# Mutations in a minibinder against a Eubacteriales metallopeptidase

A phenylalanine flanked by a glutamate and nearby leucines marks the site studied here, on a metallopeptidase family protein from Eubacteriales. The starting design, a 71-residue minibinder, covers this site with its first two helices. All structures and binding outcomes below come from computation, and none is an experimental measurement.

Target sequence: MITIEEVQELLDELAEELPQEFYKELNGGILLLPDTVINPEAKNNDLYIMGQYRYSPGMGRYIVIYFGSFETLYGNLSHERLKSKLREVLRHEFTHHLENLAGEKGLEIKDEEALARYKQAKR

Starting binder: GEDEDKFFELLDELFAKLKRRVPKVSSDQSIRVVVELIAFGRKISHLPFEEFMEEVRKKYEKLEKEVKASQ

Computed backbone of the complex, before any changes:
């Protein structure tokens, strides 16, 4: 049975594999929490949330990985397969961070505002 | 899923390639390349996955040339 300390060590290794530049504006870093989190849509309490990409005013942007969820589903895997699954979860959350750095949601709003200004200025 | 993981692997691969081919690239320029690849990927997300990956690689080559020219 894997422990939270062992998963923390794996997570540290995986985090070091990522380029330092990817951490730009990830102020709260990556947190491993002991919690088991169940998706509220689960019918039999068997759909777990493994990680989340979060923002708070105090911590800024950060990633959470839930040890309890992870251990419940994957605790019997070999270390190599467990590390592979942890990598998938971490990369999923990091993709959200990289997308946020790209500023994707603000671009559509700015284009609409620019078009509105253009239409307003036309005589 | 599997496509998201493969795209992340490609970004990581191309980032490492950029650092090897342009050793003097700044941190700001290097992350800007990744950001531009993501923005480009969104514009072409309608393509079949293999074509999508090839177009991202082509875009990278153009960005690398621009970074080299800016040195």
């Amino acid at each position: 049975m894997i422990t939270i300390e062992e998963v923390q060590e794996l997570l540290d290794e995986l985090a070091e594999e990522l380029p330092q530049e990817f951490y730009k504006e990830l102020n709260g870093g990556i947190l491993l929490l002991p919690d088991t989190v169940i998706n509220p849509e689960a019918k039999n309490n068997d759909l777990y949330i493994m990680g989340q990409y979060r923002y708070s005013p105090g911590m800024g942007r950060y990633i959470v990985i839930y040890f309890g969820s992870f251990e419940t589903l994957y605790g019997n895997l070999s270390h190599e397969r467990l590390k592979s699954k942890l990598r998938e979860v971490l990369r999923h959350e990091f993709t959200h961070h990289l997308e946020n750095l790209a500023g994707e949601k603000g671009l559509e709003i700015k284009d609409e505002e620019a078009l509105a200004r253009y239409k307003q200025a036309k005589r | 899923g599997e496509d998201e993981d493969k795209f992340f692997e490609l970004l990581d691969e191309l980032f490492a390639k950029l650092k090897r081919r342009v050793p003097k690239v700044s941190s700001d320029q290097s992350i800007r390349v990744v950001v531009e690849l993501i923005a480009f990927g969104r514009k072409i997300s309608h393509l079949p996955f293999e074509e999508f990956m090839e177009e991202v690689r082509k875009k990278y080559e153009k960005l690398e040339k621009e970074v080299k020219a800016s040195q």

Each mutant is compared with the parent sequence, meaning the best design up to that point. All mutations are in the binder.

## R42P

R42, on helix 2, lies against target E99 and forms a salt bridge with it. Predicted affinity falls with proline here. The mutant has no reliable pose, but proline cannot pair with a glutamate and probably also distorts the helix.

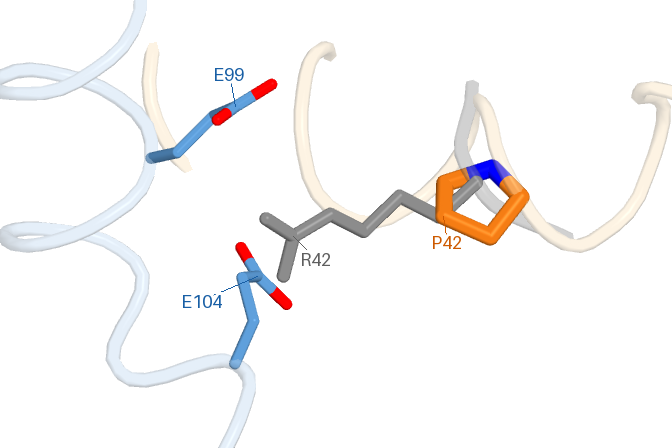
R42P near target E99 and E104, with the old side chain in gray, the new one in orange and target residues in blue. Throughout, dashed lines are the polar contacts of just the one model drawn; only those that persist from model to model count as bonds in the text.

## I31K

I31, on helix 2, rests against the ring of target F22. The lysine mutant is expected to be a much weaker binder. Its placement is uncertain, though bringing a charge into a nonpolar contact is a plausible cause.

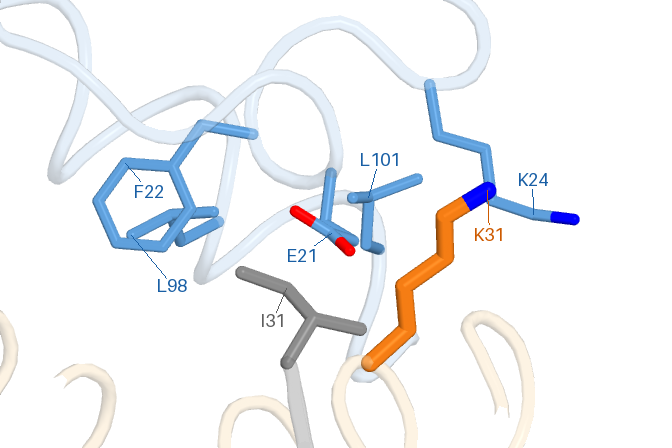
I31K among target E21, F22, K24, L98 and L101.

## I31Y

Tyrosine offers target F22 an aromatic partner in place of the same isoleucine. This mutant underperforms badly in silico. No dependable pose emerges, and the ring may be too large for the space that isoleucine fills.

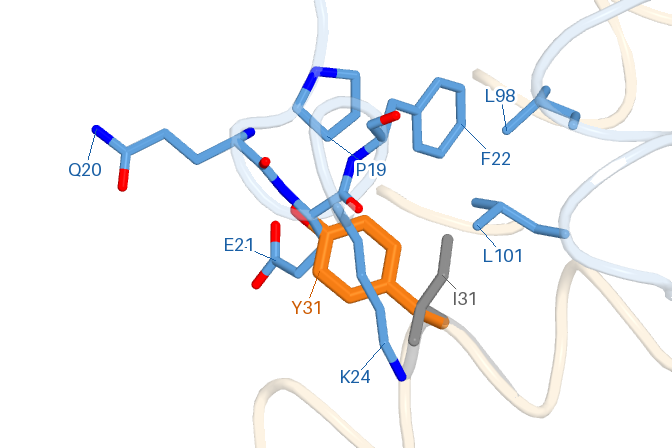
I31Y laid onto the parent's pose, near target E21, F22, K24 and L101.

## D28P

D28, early in helix 2, only grazes target K24. With proline, predicted affinity falls sharply. The binder cannot be placed with confidence, and losing so faint a contact hardly explains the result. Proline may instead alter the local backbone.

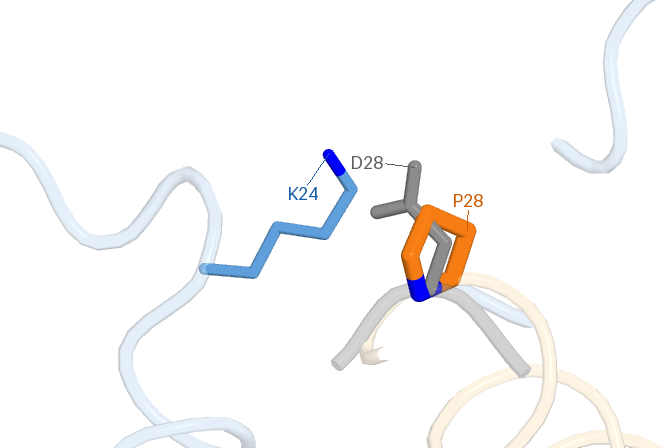
D28P beside target K24.

## I38V

I38, on helix 2, sits against target L98 and E99, and valine shortens it by one carbon. Predicted affinity rises greatly, and the mutant becomes the parent sequence. V38 keeps both contacts and adds target A102, while binder S27 gains a hydrogen bond to target E21. The smaller side chain probably lets the helix settle more snugly along the target.

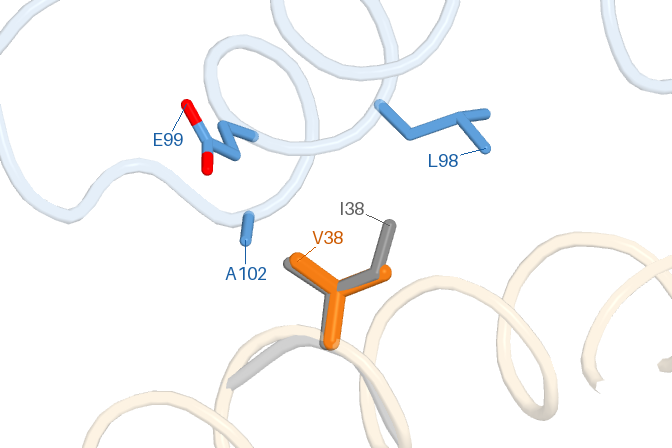
I38V with target L98, E99 and A102.

## F8Y

F8, on helix 1, nestles among target L18, F22, R91, F94 and L98. Tyrosine adds only a hydroxyl, yet the mutant is expected to be a far weaker binder. The binder adopts a different pose, with Y8 against target R87 and R91. The largely nonpolar pocket likely has no room or hydrogen-bond partner for the hydroxyl.

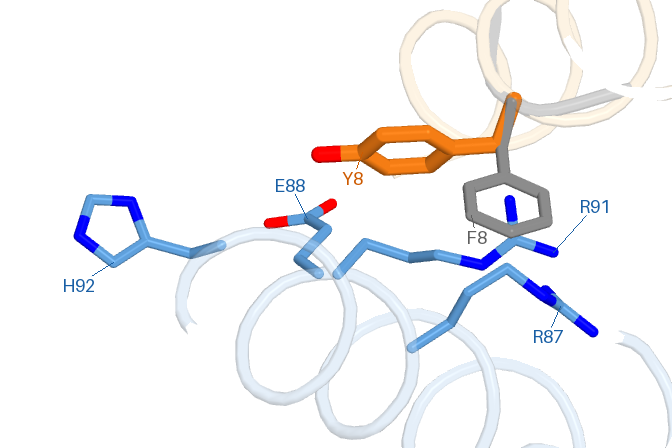
F8Y with target R87, E88, R91 and H92.

## G1F

G1, in the loop at the binder's N-terminus, makes no lasting contact with the target. Phenylalanine leaves predicted affinity about the same, and the mutation is not kept. F1 finds no steady partner either, which presumably explains the lack of effect.

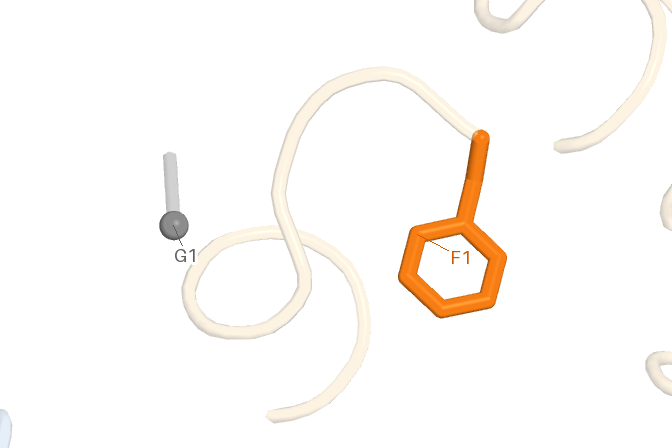
G1F, with no target residue close enough to be drawn.

## V38Y

V38 contacts target L98, E99 and A102. The tyrosine mutant underperforms by a wide margin in silico. Although it yields no trustworthy pose, the results for valine, isoleucine and tyrosine together suggest that space here is tight.

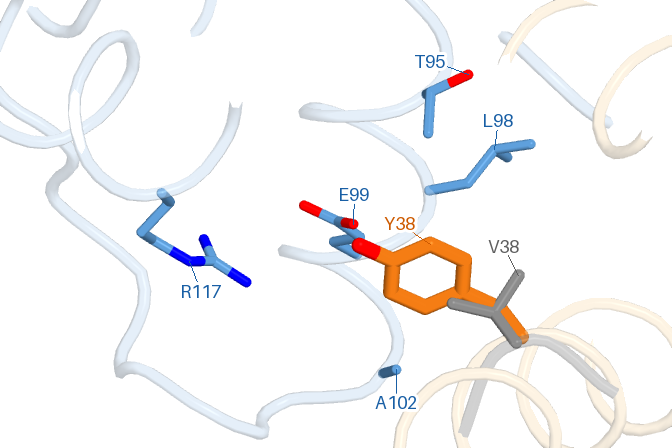
V38Y laid onto the parent's pose, near target T95, L98, E99 and A102.

## D5Q

D5, on helix 1, forms a salt bridge with target R91 in the parent sequence, and in the starting design it lies near the like charge of target E88. The glutamine mutant outperforms in silico, making I38V+D5Q the parent sequence. Q5 lies against E88 and hydrogen-bonds to its backbone. That bond and the removal of a negative charge beside E88 appear to outweigh the lost salt bridges to R91, including one from binder E9.

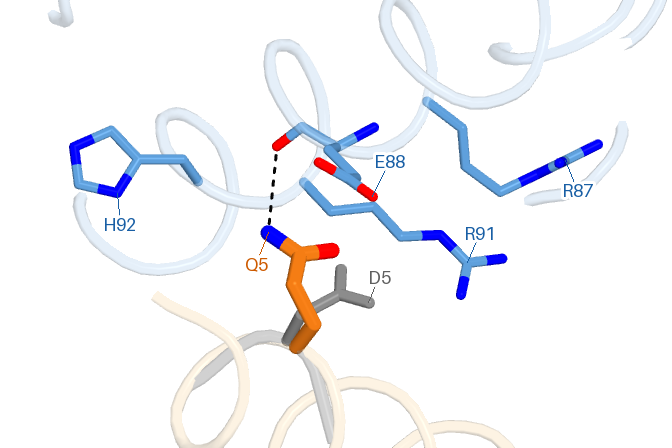
D5Q with target R87, E88, R91 and H92.

## Q5L

Leucine replaces Q5, the hydrogen-bond donor to the backbone of target E88. The mutant performs about equally in silico, so glutamine stays. L5 still touches E88 without the hydrogen bond, and binder F8 picks up target T95. The advantage over aspartate may therefore owe more to neutrality and packing than to that bond.

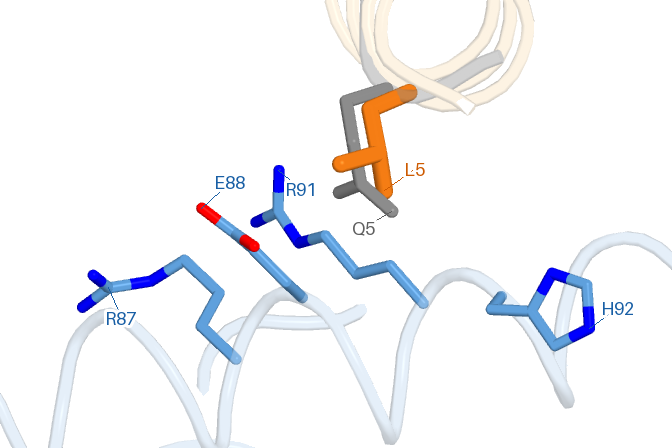
Q5L with target R87, E88, R91 and H92.

## E4K

E4, on helix 1, hydrogen-bonds to target H92 and lies against both H92 and T95. Predicted affinity falls steeply when lysine reverses the charge. K4 only brushes target H92, T95 and H96. Lysine cannot accept a hydrogen bond from histidine as a carboxylate can, which is the likely cost.

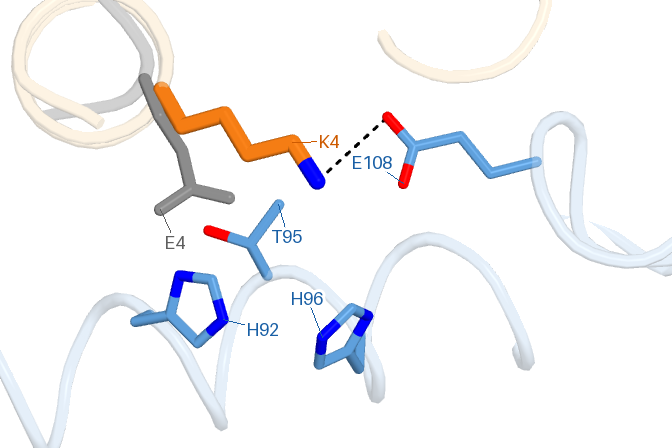
E4K near target H92, T95, H96 and E108.

## E4Y

Tyrosine next replaces the glutamate bonded to target H92. A much weaker binder is expected. Y4 contacts target H92, T95 and H96 and hydrogen-bonds to target E99, but these interactions apparently cannot make up for the pairing of carboxylate and histidine.

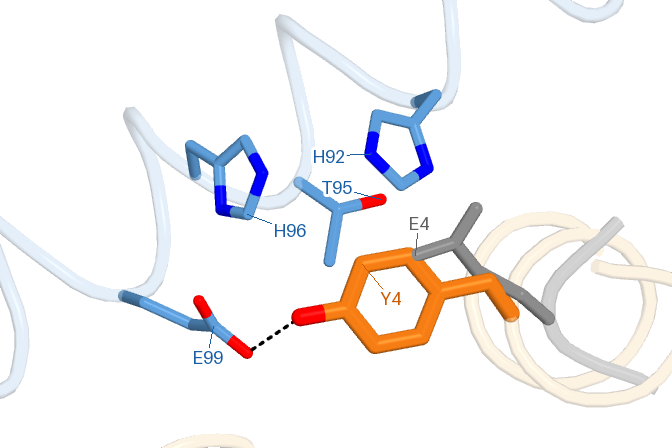
E4Y near target H92, T95, H96 and E99.

## S30K

S30, on helix 2, makes only marginal contact with target E21. In silico, the lysine mutant underperforms heavily. K30 forms a salt bridge with E21, while binder K19 loses its own bridge to that residue. The lysines seem to compete for one partner, although this exchange does not readily explain so large a drop.

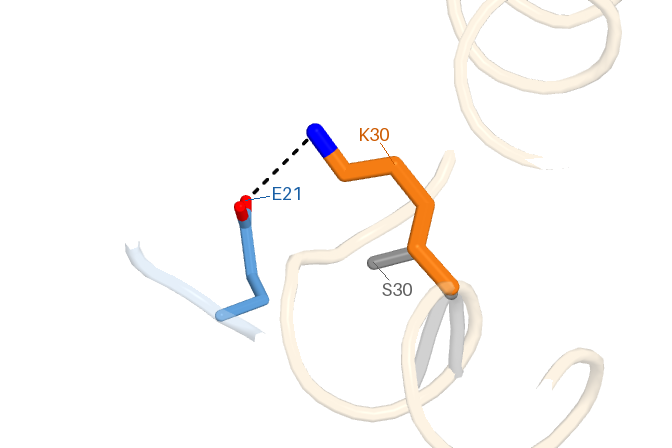
S30K beside target E21.

## I31Y in the I38V+D5Q background

In the current parent sequence, I31 touches target E21, F22 and K24. Tyrosine again causes a large fall in predicted affinity. This time a pose is available, and it puts Y31 against target K24 and L101, with the F22 contact gone. Binder R32 also comes near the like charge of target K105. Both shifts suggest that the ring does not fit where isoleucine sits.

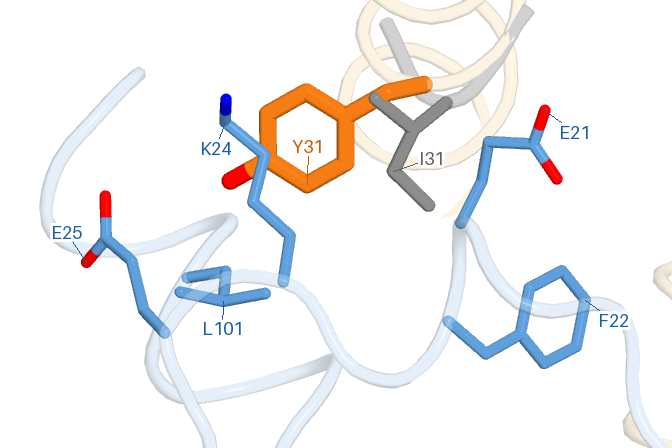
I31Y among target E21, F22, K24, E25 and L101.

## E4I

Isoleucine puts a nonpolar side chain where E4 meets target H92 and T95. The mutant is expected to bind far more weakly. I4 retains only T95, and added contacts from binder F8 to target T95 and binder R42 to target E99 do not compensate. The missing bond to H92 is again the probable cause.

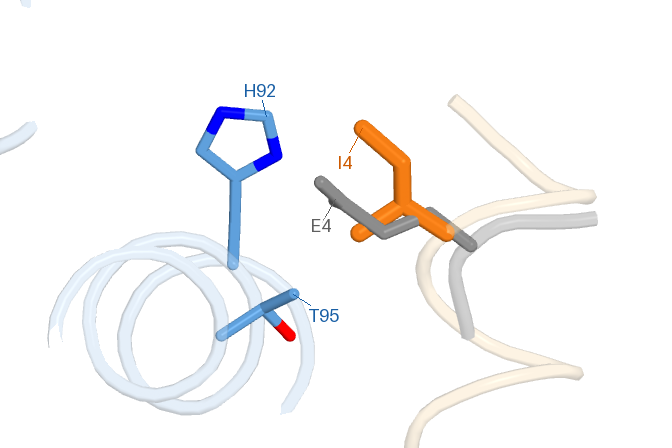
E4I near target H92 and T95.

## V35F

V35, on helix 2, rests on target L101 and A102. The phenylalanine mutant underperforms in silico. F35 keeps those neighbors and reaches target K24 and K105, while binder R32 gains target I109. The longer contact list does not explain the decline, though the ring may crowd the meeting of the helices.

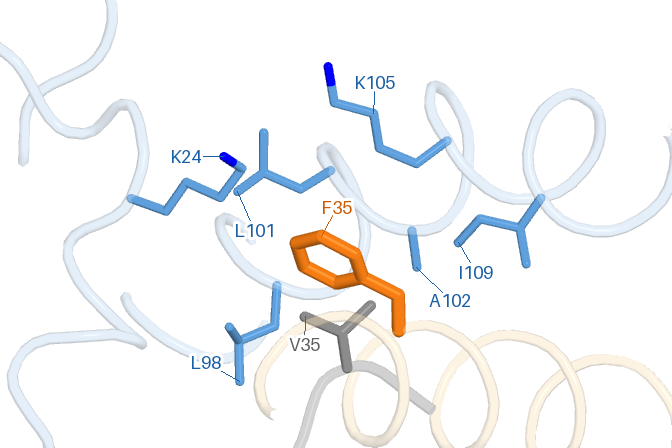
V35F among target K24, L101, A102, K105 and I109.

## A39L

A39, one turn further along helix 2, lightly touches target A102. Predicted affinity falls a long way with leucine. L39 presses against target A102, K105 and G106. As suspected at positions 35 and 38, extra bulk may keep the helix from seating well even as it adds contacts.

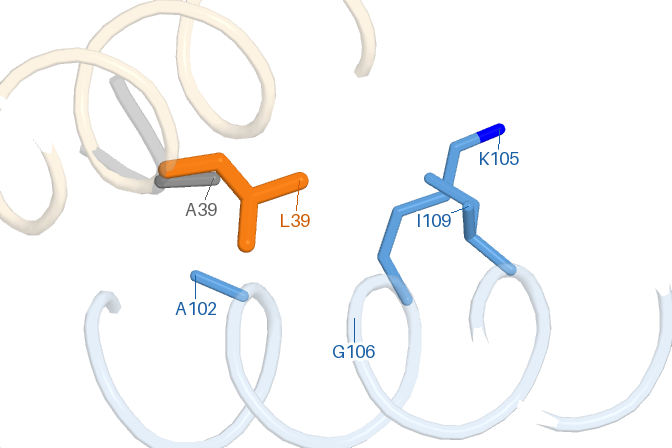
A39L with target A102, K105, G106 and I109.

## E4H

Histidine, which can donate or accept hydrogen bonds, takes the place of E4 against target H92 and T95. This mutant severely underperforms in silico. H4 merely skims target H92, T95 and E99. Every replacement at this position loses the hydrogen bond to H92, suggesting that the charge and reach of glutamate suit it particularly well.

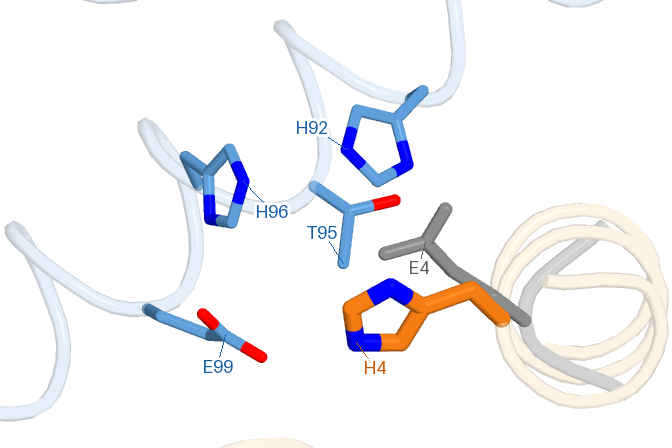
E4H near target H92, T95, H96 and E99.

## The best design and what the predictions favor

The best design of the series is I38V+D5Q. Its interface is modelled with confidence, and it is expected to be a much stronger binder than the starting design.

Final binder: GEDEQKFFELLDELFAKLKRRVPKVSSDQSIRVVVELVAFGRKISHLPFEEFMEEVRKKYEKLEKEVKASQ

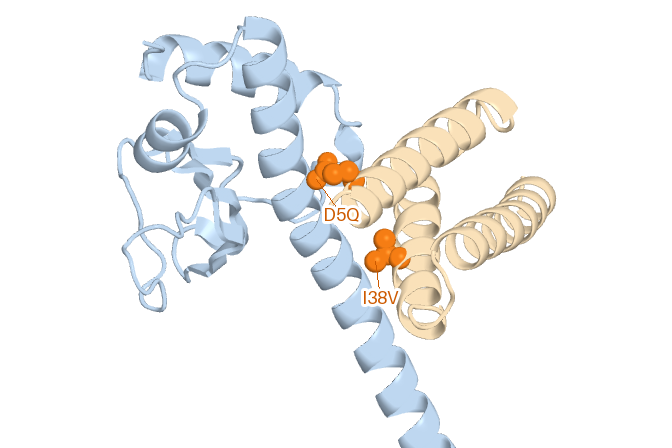
The whole final complex, with the target in pale blue, the binder in pale orange and the side chains from I38V+D5Q as orange spheres.

On helix 1, the predictions favor glutamate at position 4 to hydrogen-bond with target H92, and phenylalanine at position 8 to fill the pocket lined by target L18, F22, F94 and L98. Position 5, beside target E88, does better with uncharged glutamine or leucine than with aspartate. Binder F15 covers target P19, E21 and F22, and binder K19 pairs with E21, though neither is varied here.

On helix 2, they favor compact nonpolar side chains: isoleucine at 31 against target F22, valines at 35 and 38 along the target helix from L98 to A102, and alanine at 39. The changes to avoid are added bulk on this face, lysine at 30 or 31, proline within helix 2, a hydroxyl on the ring at position 8, and loss of the glutamate at position 4. Against this target, predicted affinity appears to depend more on close fit than on adding contacts.